# Side-chain replacements in a minibinder for a bacterial HIT family hydrolase

The target was a bacterial HIT family hydrolase.

Target sequence: MDKDCLFCKIVAGEIPADKVFEDEDFIAIIDIKPVNLGHILLLPKKHYRNLLDLPADILDKLGGHLQKLSLAVKQATGADGINIGMNNEGAAGQLIFHQHSHIMPRFTNDGFHHWQGKENYTSEDFKKIVEEIKRAL

Starting binder sequence: SYAEIARKLRPYWRELLRRLRRGEDLPVEVDYARALLRRFAPGDPALKALYERVRRQGEEDERARRAAQ

The two are predicted to dock like this:
Amino acid sequence: MDKDCLFCKIVAGEIPADKVFEDEDFIAIIDIKPVNLGHILLLPKKHYRNLLDLPADILDKLGGHLQKLSLAVKQATGADGINIGMNNEGAAGQLIFHQHSHIMPRFTNDGFHHWQGKENYTSEDFKKIVEEIKRAL
Amino acid sequence: SYAEIARKLRPYWRELLRRLRRGEDLPVEVDYARALLRRFAPGDPALKALYERVRRQGEEDERARRAAQ
Repeated sequence: MDKDCLFCKIVAGEIPADKVFEDEDFIAIIDIKPVNLGHILLLPKKHYRNLLDLPADILDKLGGHLQKLSLAVKQATGADGINIGMNNEGAAGQLIFHQHSHIMPRFTNDGFHHWQGKENYTSEDFKKIVEEIKRAL
Repeated sequence: SYAEIARKLRPYWRELLRRLRRGEDLPVEVDYARALLRRFAPGDPALKALYERVRRQGEEDERARRAAQ
């Protein structure tokens, strides 16, 4: 546990939160600055920085929890859709360095905007990056 | 309950204030403290006053860091 981590303090009961789920390894809480009502955070009880350093035993459970909680959020809110997001590192918007997964209910015309893609890359750029990603696997 | 919430928030914000006075840079923690007030204790004047001390200290520290650049 990291004593200065906000999410570790929530897991320890030192900071209040609205819990919607808890098991041996995970807790799910209401985001206090939600995109829409019903936006929750799923996080491991142990302190891991983000998705990139989760151990195998936590990773093996994550997908099933994401599905179960997404179905519960969708049913409870009447959402038309669900976004699942993880921000990994500051450049991607991570502000609290305890791994957490956003589960966000979405509604037609709810004002949320997706990120925009670029169209200025060449065929050679794509060929090179495909080779580099394959090499790093 | 509100009483349980206040018992948790007061020591947390007092410690946050101590950390800020020691010169720690805690912008995420200060913003989260604001969100906690709004969510769990929006009508509590004593907790609001304590949060305002935290906020003001954070702003003073930020101004001091900008002036030193």

All structures and outcomes here were computational predictions about the interface, and none was measured.

## 1. Binder positions 12 and 51

The model suggested that phenylalanine in place of both Tyr12 and Tyr51 enhanced recognition of the target. In the binder's first helix, Phe12 lay against the target's Leu6, Lys9 and Ile15, just as tyrosine had. Dropping the hydroxyl may have suited this largely greasy patch, although position 51, in the third helix and off the interface, could also have contributed.

Elsewhere, binder Lys8 gained a contact with target Ile15, binder Leu36 lost its contact with that residue, and binder Arg19 lost its salt bridge to target Asp4. This variant became the template, the design on which further replacements were made.

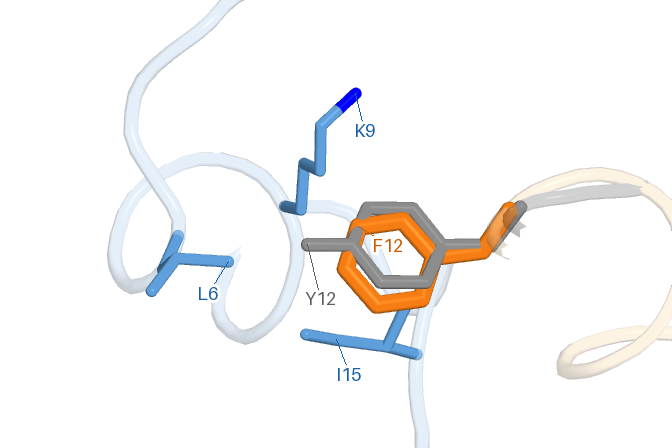
Phenylalanine (orange) in place of binder Tyr12 (gray), with target Leu6, Lys9 and Ile15 in blue. Each close-up shows one of several predicted models, with close polar atoms joined by dashes; only those that persist from model to model count as bonds in the text.

## 2. Binder positions 19 and 69

Next came glutamate in place of Arg19 and arginine in place of Gln69. The predicted call was sharply reduced binding, with no reliable placement on the target. Binder Arg19 had rested against target Asp4, so glutamate there probably set one negative charge against another. Gln69, at the binder's tip, had made no lasting contact and was the less likely cause. The template stayed unchanged.

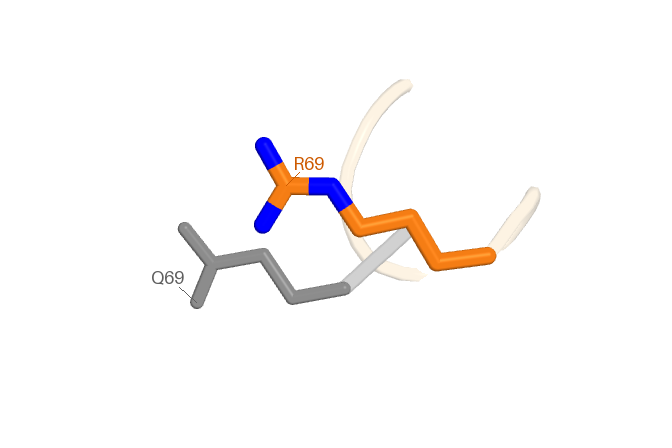
Arginine in place of binder Gln69, overlaid on the template's pose, with no target residue near enough to draw.

## 3. Binder positions 9, 34, 35 and 39

With valine in place of Leu9, tyrosine in place of Arg34, isoleucine in place of Ala35 and methionine in place of Arg39, the complex was predicted to form far less readily, and the variant was dropped.

No dependable bound structure emerged, leaving only the old contacts as clues. Binder Leu9 had touched target Pro16. In the binder's second helix, Arg39 had formed a salt bridge with target Asp18, which methionine cannot do, and Ala35 had fitted against target Ile32 and Lys33, where isoleucine may have been too bulky. Any relief from removing binder Arg34's positive charge beside target Lys33 was evidently outweighed.

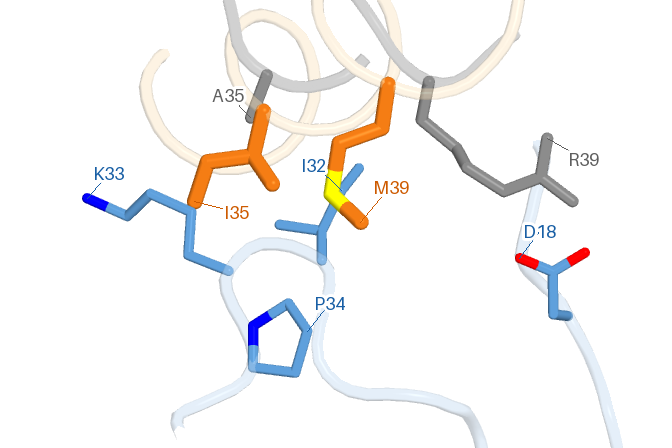
Methionine in place of binder Arg39 and isoleucine in place of Ala35, overlaid on the template's pose, with target Asp18, Ile32, Lys33 and Pro34.

## 4. Binder positions 6, 27, 40 and 57

As a result of serine in place of Ala6, glutamate in place of Pro27, tyrosine in place of Phe40 and alanine in place of Gln57, predicted affinity was gained. Only position 40 among these touched the target steadily. Tyrosine kept the ring's contacts with target Pro16, Ala17 and Asp18, and added hydrogen bonds to that aspartate's backbone and side chain. A hydroxyl finding polar partners was the likeliest explanation, though it was never tested alone. All four replacements entered the template, in which binder Arg19 also regained its salt bridge to target Asp4.

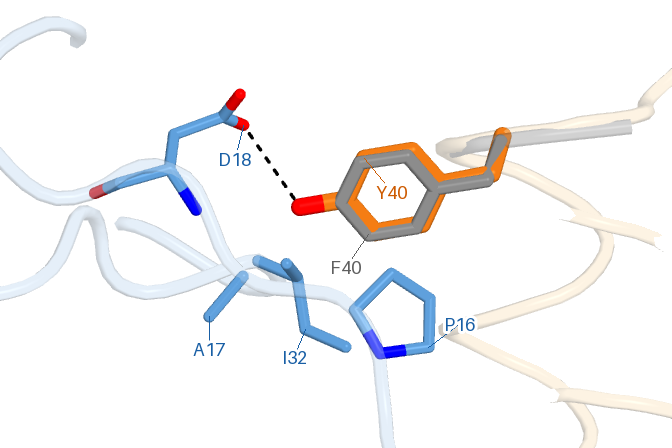
Tyrosine in place of binder Phe40, with target Pro16, Ala17, Asp18 and Ile32.

## 5. Binder positions 8 and 40

The model suggested that glutamine in place of Lys8 and phenylalanine in place of Tyr40 hindered recognition. Glutamine preserved lysine's hydrogen bond to the backbone of target Gly13 and its contacts with target Glu14 and Pro16, while also reaching Ile15. Phenylalanine kept the ring contacts but gave up the hydrogen bonds to target Asp18. That strengthened the case for the hydroxyl, although losing lysine's charge may also have mattered. Neither replacement was kept.

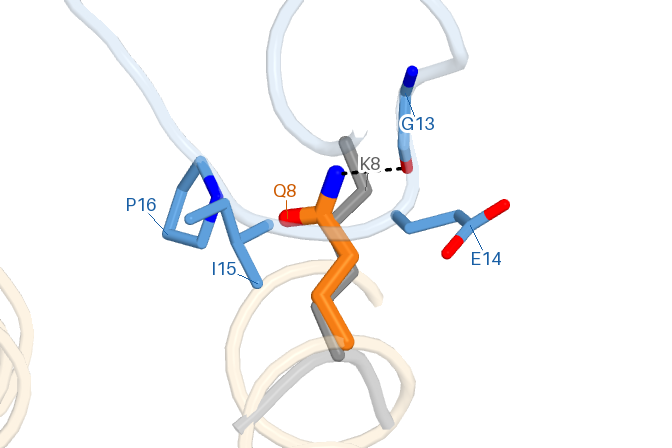
Glutamine in place of binder Lys8, with target Gly13, Glu14, Ile15 and Pro16.

## 6. Binder positions 12, 28, 34 and 39

This variant carried tyrosine in place of Phe12, isoleucine in place of Val28, asparagine in place of Arg34 and glutamate in place of Arg39. The prediction was much weaker binding with no trustworthy arrangement of the pair, so the template stood. Reversing the charge at binder position 39 probably turned attraction to target Asp18 into repulsion. Binder Tyr12 had been compatible with the starting interface, and the effect of enlarging binder Val28 against target Leu95 could not be separated out.

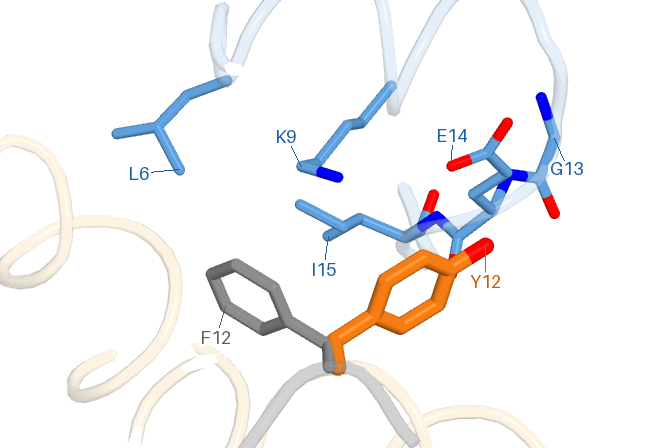
Tyrosine in place of binder Phe12, overlaid on the template's pose, with target Leu6, Lys9, Gly13, Glu14 and Ile15.

## 7. Binder positions 5 and 29

With alanine in place of Ile5 and threonine in place of Glu29, the modelled complex formed far less readily. Isoleucine had leaned on target Pro16, which alanine only grazed, and threonine lost the contact that glutamate made with target Leu6 in the template. Both shorter side chains seemed to leave nonpolar target surface less well covered, and neither was carried forward.

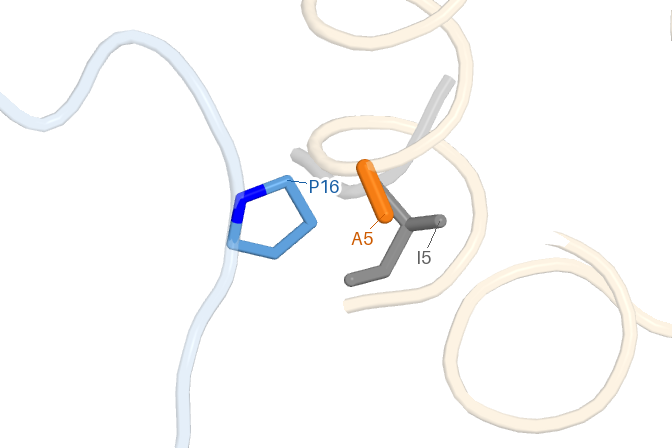
Alanine in place of binder Ile5, with target Pro16.

## 8. Binder positions 48 and 64

As a result of arginine in place of both Lys48 and Ala64, computed affinity was neither appreciably gained nor lost. Both sites lay in the binder's third helix and made no persistent target contact before or after, which fitted the outcome. The template was retained.

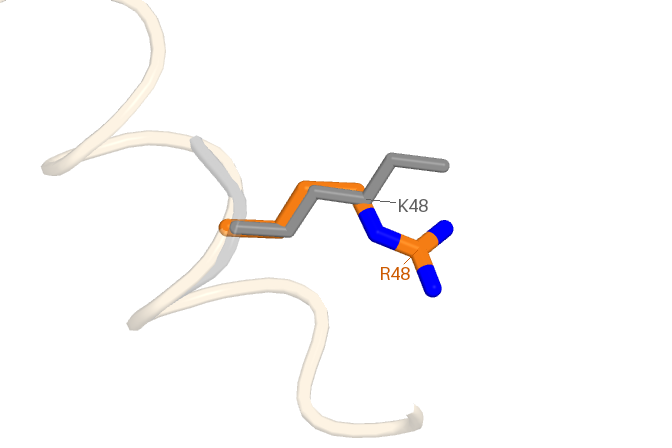
Arginine in place of binder Lys48, with no target residue near enough to draw.

## 9. Binder positions 9, 29, 32 and 35

The model suggested that glycine in place of Leu9, tryptophan in place of Glu29, isoleucine in place of Tyr32 and leucine in place of Ala35 severely hindered recognition. The binder's placement was uncertain, and the variant was set aside.

Glycine removed a side chain that had met target Pro16, and it tends to destabilize helices. Binder Tyr32 had spanned target Leu6, Ile10 and Ile32, a reach that isoleucine probably lacked. The larger residues at binder positions 29 and 35 may have added crowding.

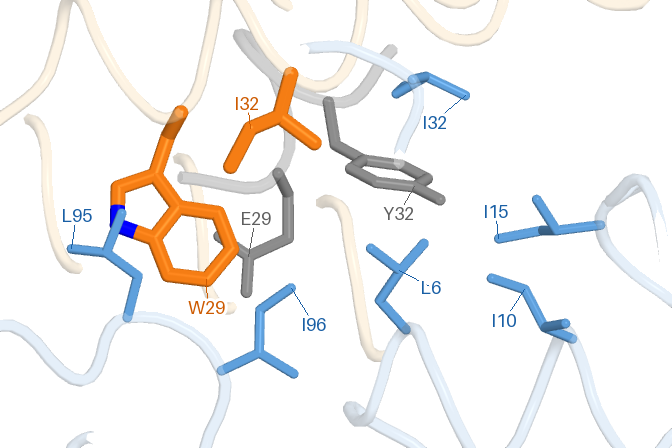
Isoleucine in place of binder Tyr32 and tryptophan in place of Glu29, with target Leu6, Ile10, Ile15, Ile32, Leu95 and Ile96.

## 10. Binder positions 12, 19, 29 and 32

Here the replacements were tyrosine in place of Phe12, histidine in place of Arg19, phenylalanine in place of Glu29 and valine in place of Tyr32. The predicted call was greatly reduced binding without a settled bound structure, and none was adopted. Histidine, shorter and mostly neutral, was unlikely to sustain arginine's salt bridge to target Asp4. Valine probably covered much less of target Leu6, Ile10 and Ile32 than the tyrosine ring had.

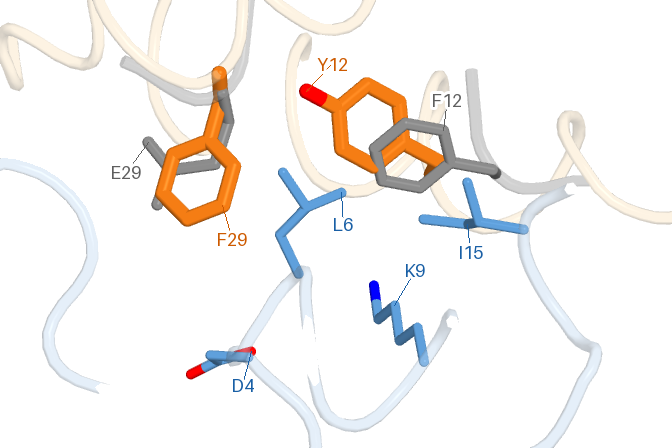
Tyrosine in place of binder Phe12 and phenylalanine in place of Glu29, with target Asp4, Leu6, Lys9 and Ile15.

## 11. Binder positions 19, 29, 31 and 35

With alanine in place of Arg19, isoleucine in place of Glu29, glycine in place of Asp31 and serine in place of Ala35, the complex was expected to form much less readily. Its geometry could not be predicted reliably. The replacements removed the binder's salt-bridge partners for target Asp4 and Lys33, at positions 19 and 31 respectively, and put a hydroxyl where alanine had met target Ile32. Any of these could have contributed, and the template stayed.

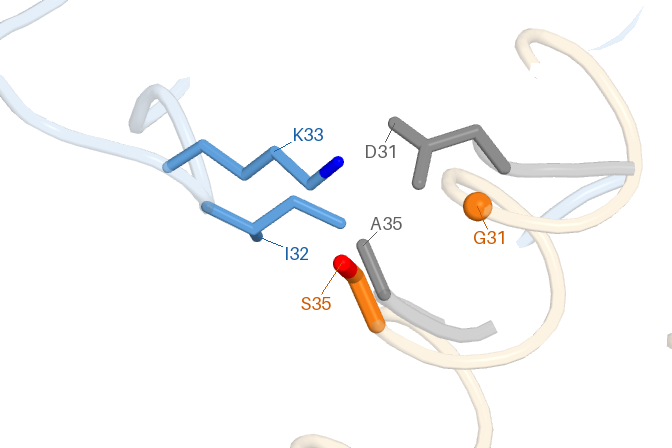
Serine in place of binder Ala35 and glycine in place of Asp31, with target Ile32 and Lys33.

## 12. Binder positions 19, 29, 36 and 39

As a result of methionine in place of Arg19, lysine in place of Glu29, glutamate in place of Leu36 and glycine in place of Arg39, much predicted affinity was lost, and no convincing complex appeared. The arginines that had paired with target Asp4 and Asp18 were gone. Binder Leu36 had nestled against target Ile15 and Ile32, where burying a carboxylate would probably be costly. The variant was discarded.

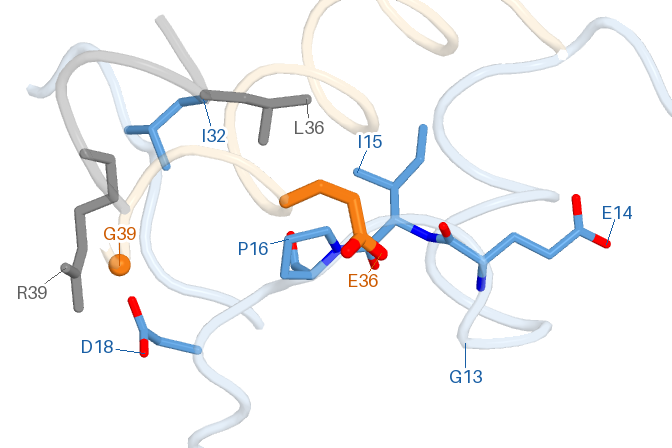
Glutamate in place of binder Leu36 and glycine in place of Arg39, overlaid on the template's pose, with target residues including Ile15, Asp18 and Ile32.

## 13. Binder positions 46 and 58

The model suggested that glutamate in place of Ala46 and alanine in place of Gly58 left recognition about the same. Neither third-helix position engaged the target steadily in either form. Alanine generally suits a helix better than glycine, but no benefit showed at the interface, and the template was kept.

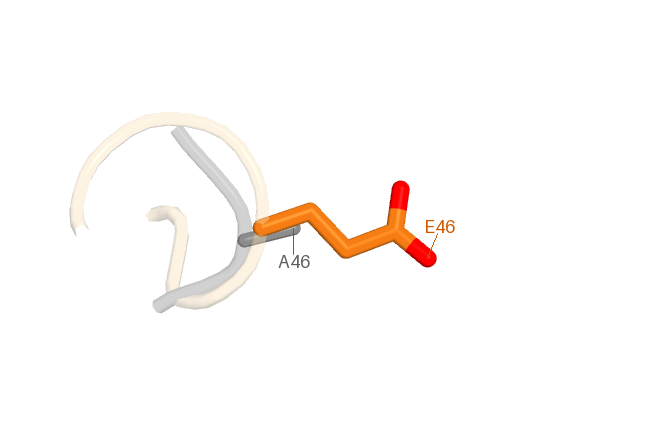
Glutamate in place of binder Ala46, with no target residue near enough to draw.

## 14. Binder positions 8 and 34

For tyrosine in place of Lys8 and aspartate in place of Arg34, the predicted call was far weaker binding, with the binder's position left in doubt. Aspartate might have been expected to help, since binder Arg34 sat near the like-charged target Lys33. Perhaps a rigid ring could not mimic lysine's flexible reach to the backbone of target Gly13, but the contacts did not settle the cause. Both replacements were dropped.

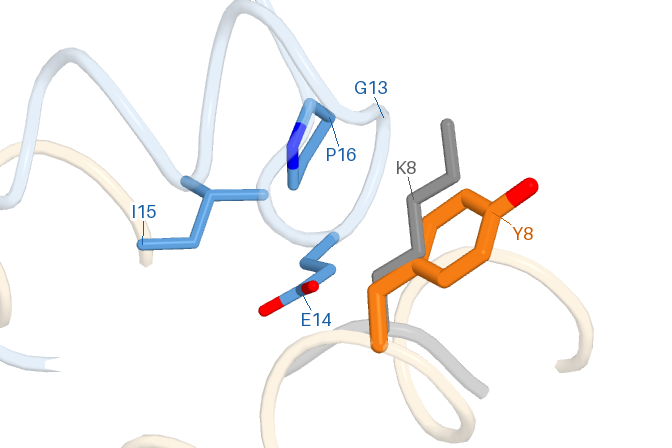
Tyrosine in place of binder Lys8, with target Gly13, Glu14, Ile15 and Pro16.

## 15. Binder positions 5, 9, 28 and 40

With valine in place of both Ile5 and Leu9, isoleucine in place of Val28 and tryptophan in place of Tyr40, the modelled complex formed far less readily, and the template stood. Binder Val9 still touched target Pro16, but binder Val5 and Lys8 lost hold of it. Tryptophan gave up the contact with target Ala17 and the hydrogen bonds to target Asp18.

These losses apparently outweighed the gains: binder Ile28 reached target Ile96 as well as Leu95, binder Leu36 met target Pro16, and binder Arg34 no longer sat close to target Lys33.

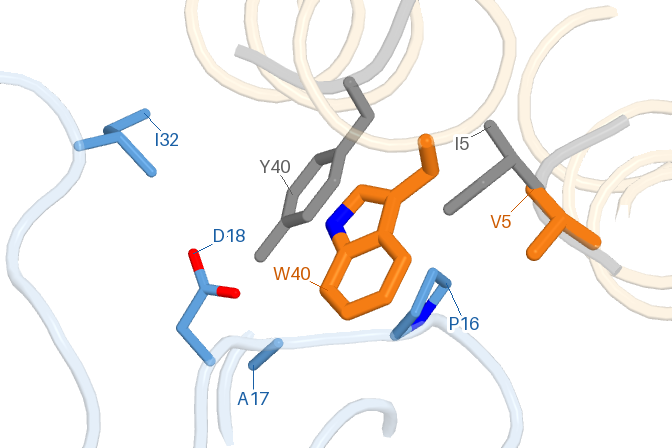
Tryptophan in place of binder Tyr40 and valine in place of Ile5, with target Pro16, Ala17, Asp18 and Ile32.

## 16. Binder positions 8, 9, 32 and 36

As a result of glutamine in place of Lys8, phenylalanine in place of Tyr32 and valine in place of both Leu9 and Leu36, predicted affinity fell steeply, and the variant was not kept. Binder positions 8 and 9 held their contacts. Binder Phe32 and Val36 both left target Ile32, picking up target Ile15 and Pro16 respectively, while binder Tyr40 gained contact with that Ile32. Poorer coverage there and valine's weak helix preference may have contributed, but the contacts did not fully explain so large a drop.

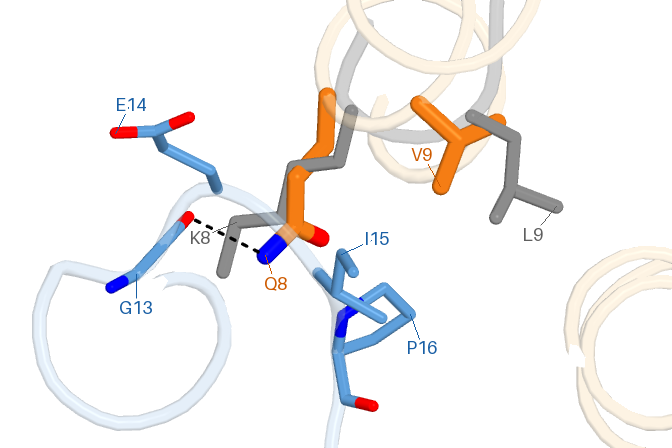
Glutamine in place of binder Lys8 and valine in place of Leu9, with target Gly13, Glu14, Ile15 and Pro16.

## What the predictions favored

Variant 4 was the best overall, with a confidently modelled interface and far better predicted binding than the start. It carried Phe12 and Phe51 from variant 1, plus Ser6, Glu27, Tyr40 and Ala57.

Final binder sequence: SYAEISRKLRPFWRELLRRLRRGEDLEVEVDYARALLRRYAPGDPALKALFERVRRAGEEDERARRAAQ

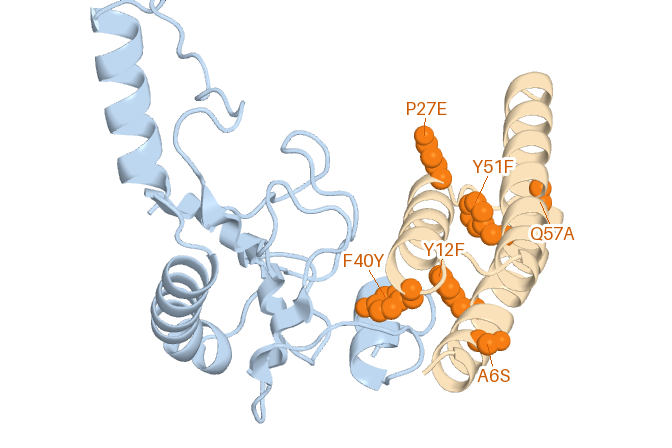
The whole final complex, with the target pale blue, the binder pale orange and side chains that differ from the start as orange spheres.

Because replacements always came in groups, the preferences at single positions remained inferences. The binder's first two helices carried the interface. The predictions favored full-sized aliphatic residues at binder positions 5, 9 and 36 to cover target Pro16, Ile15 and Ile32, aromatic binder Phe12 and Tyr32 around target Leu6, and a small alanine at binder position 35.

Around that nonpolar center, they favored matched polar partners: binder Tyr40 and Arg39 for target Asp18, binder Arg19 for target Asp4, binder Asp31 for target Lys33, and binder Lys8 for the backbone of target Gly13. They argued against shortening the nonpolar side chains, burying a charge at binder position 36, removing or reversing the salt-bridging charges, and giving up the hydroxyl at binder position 40. Replacements confined to the third helix made little predicted difference.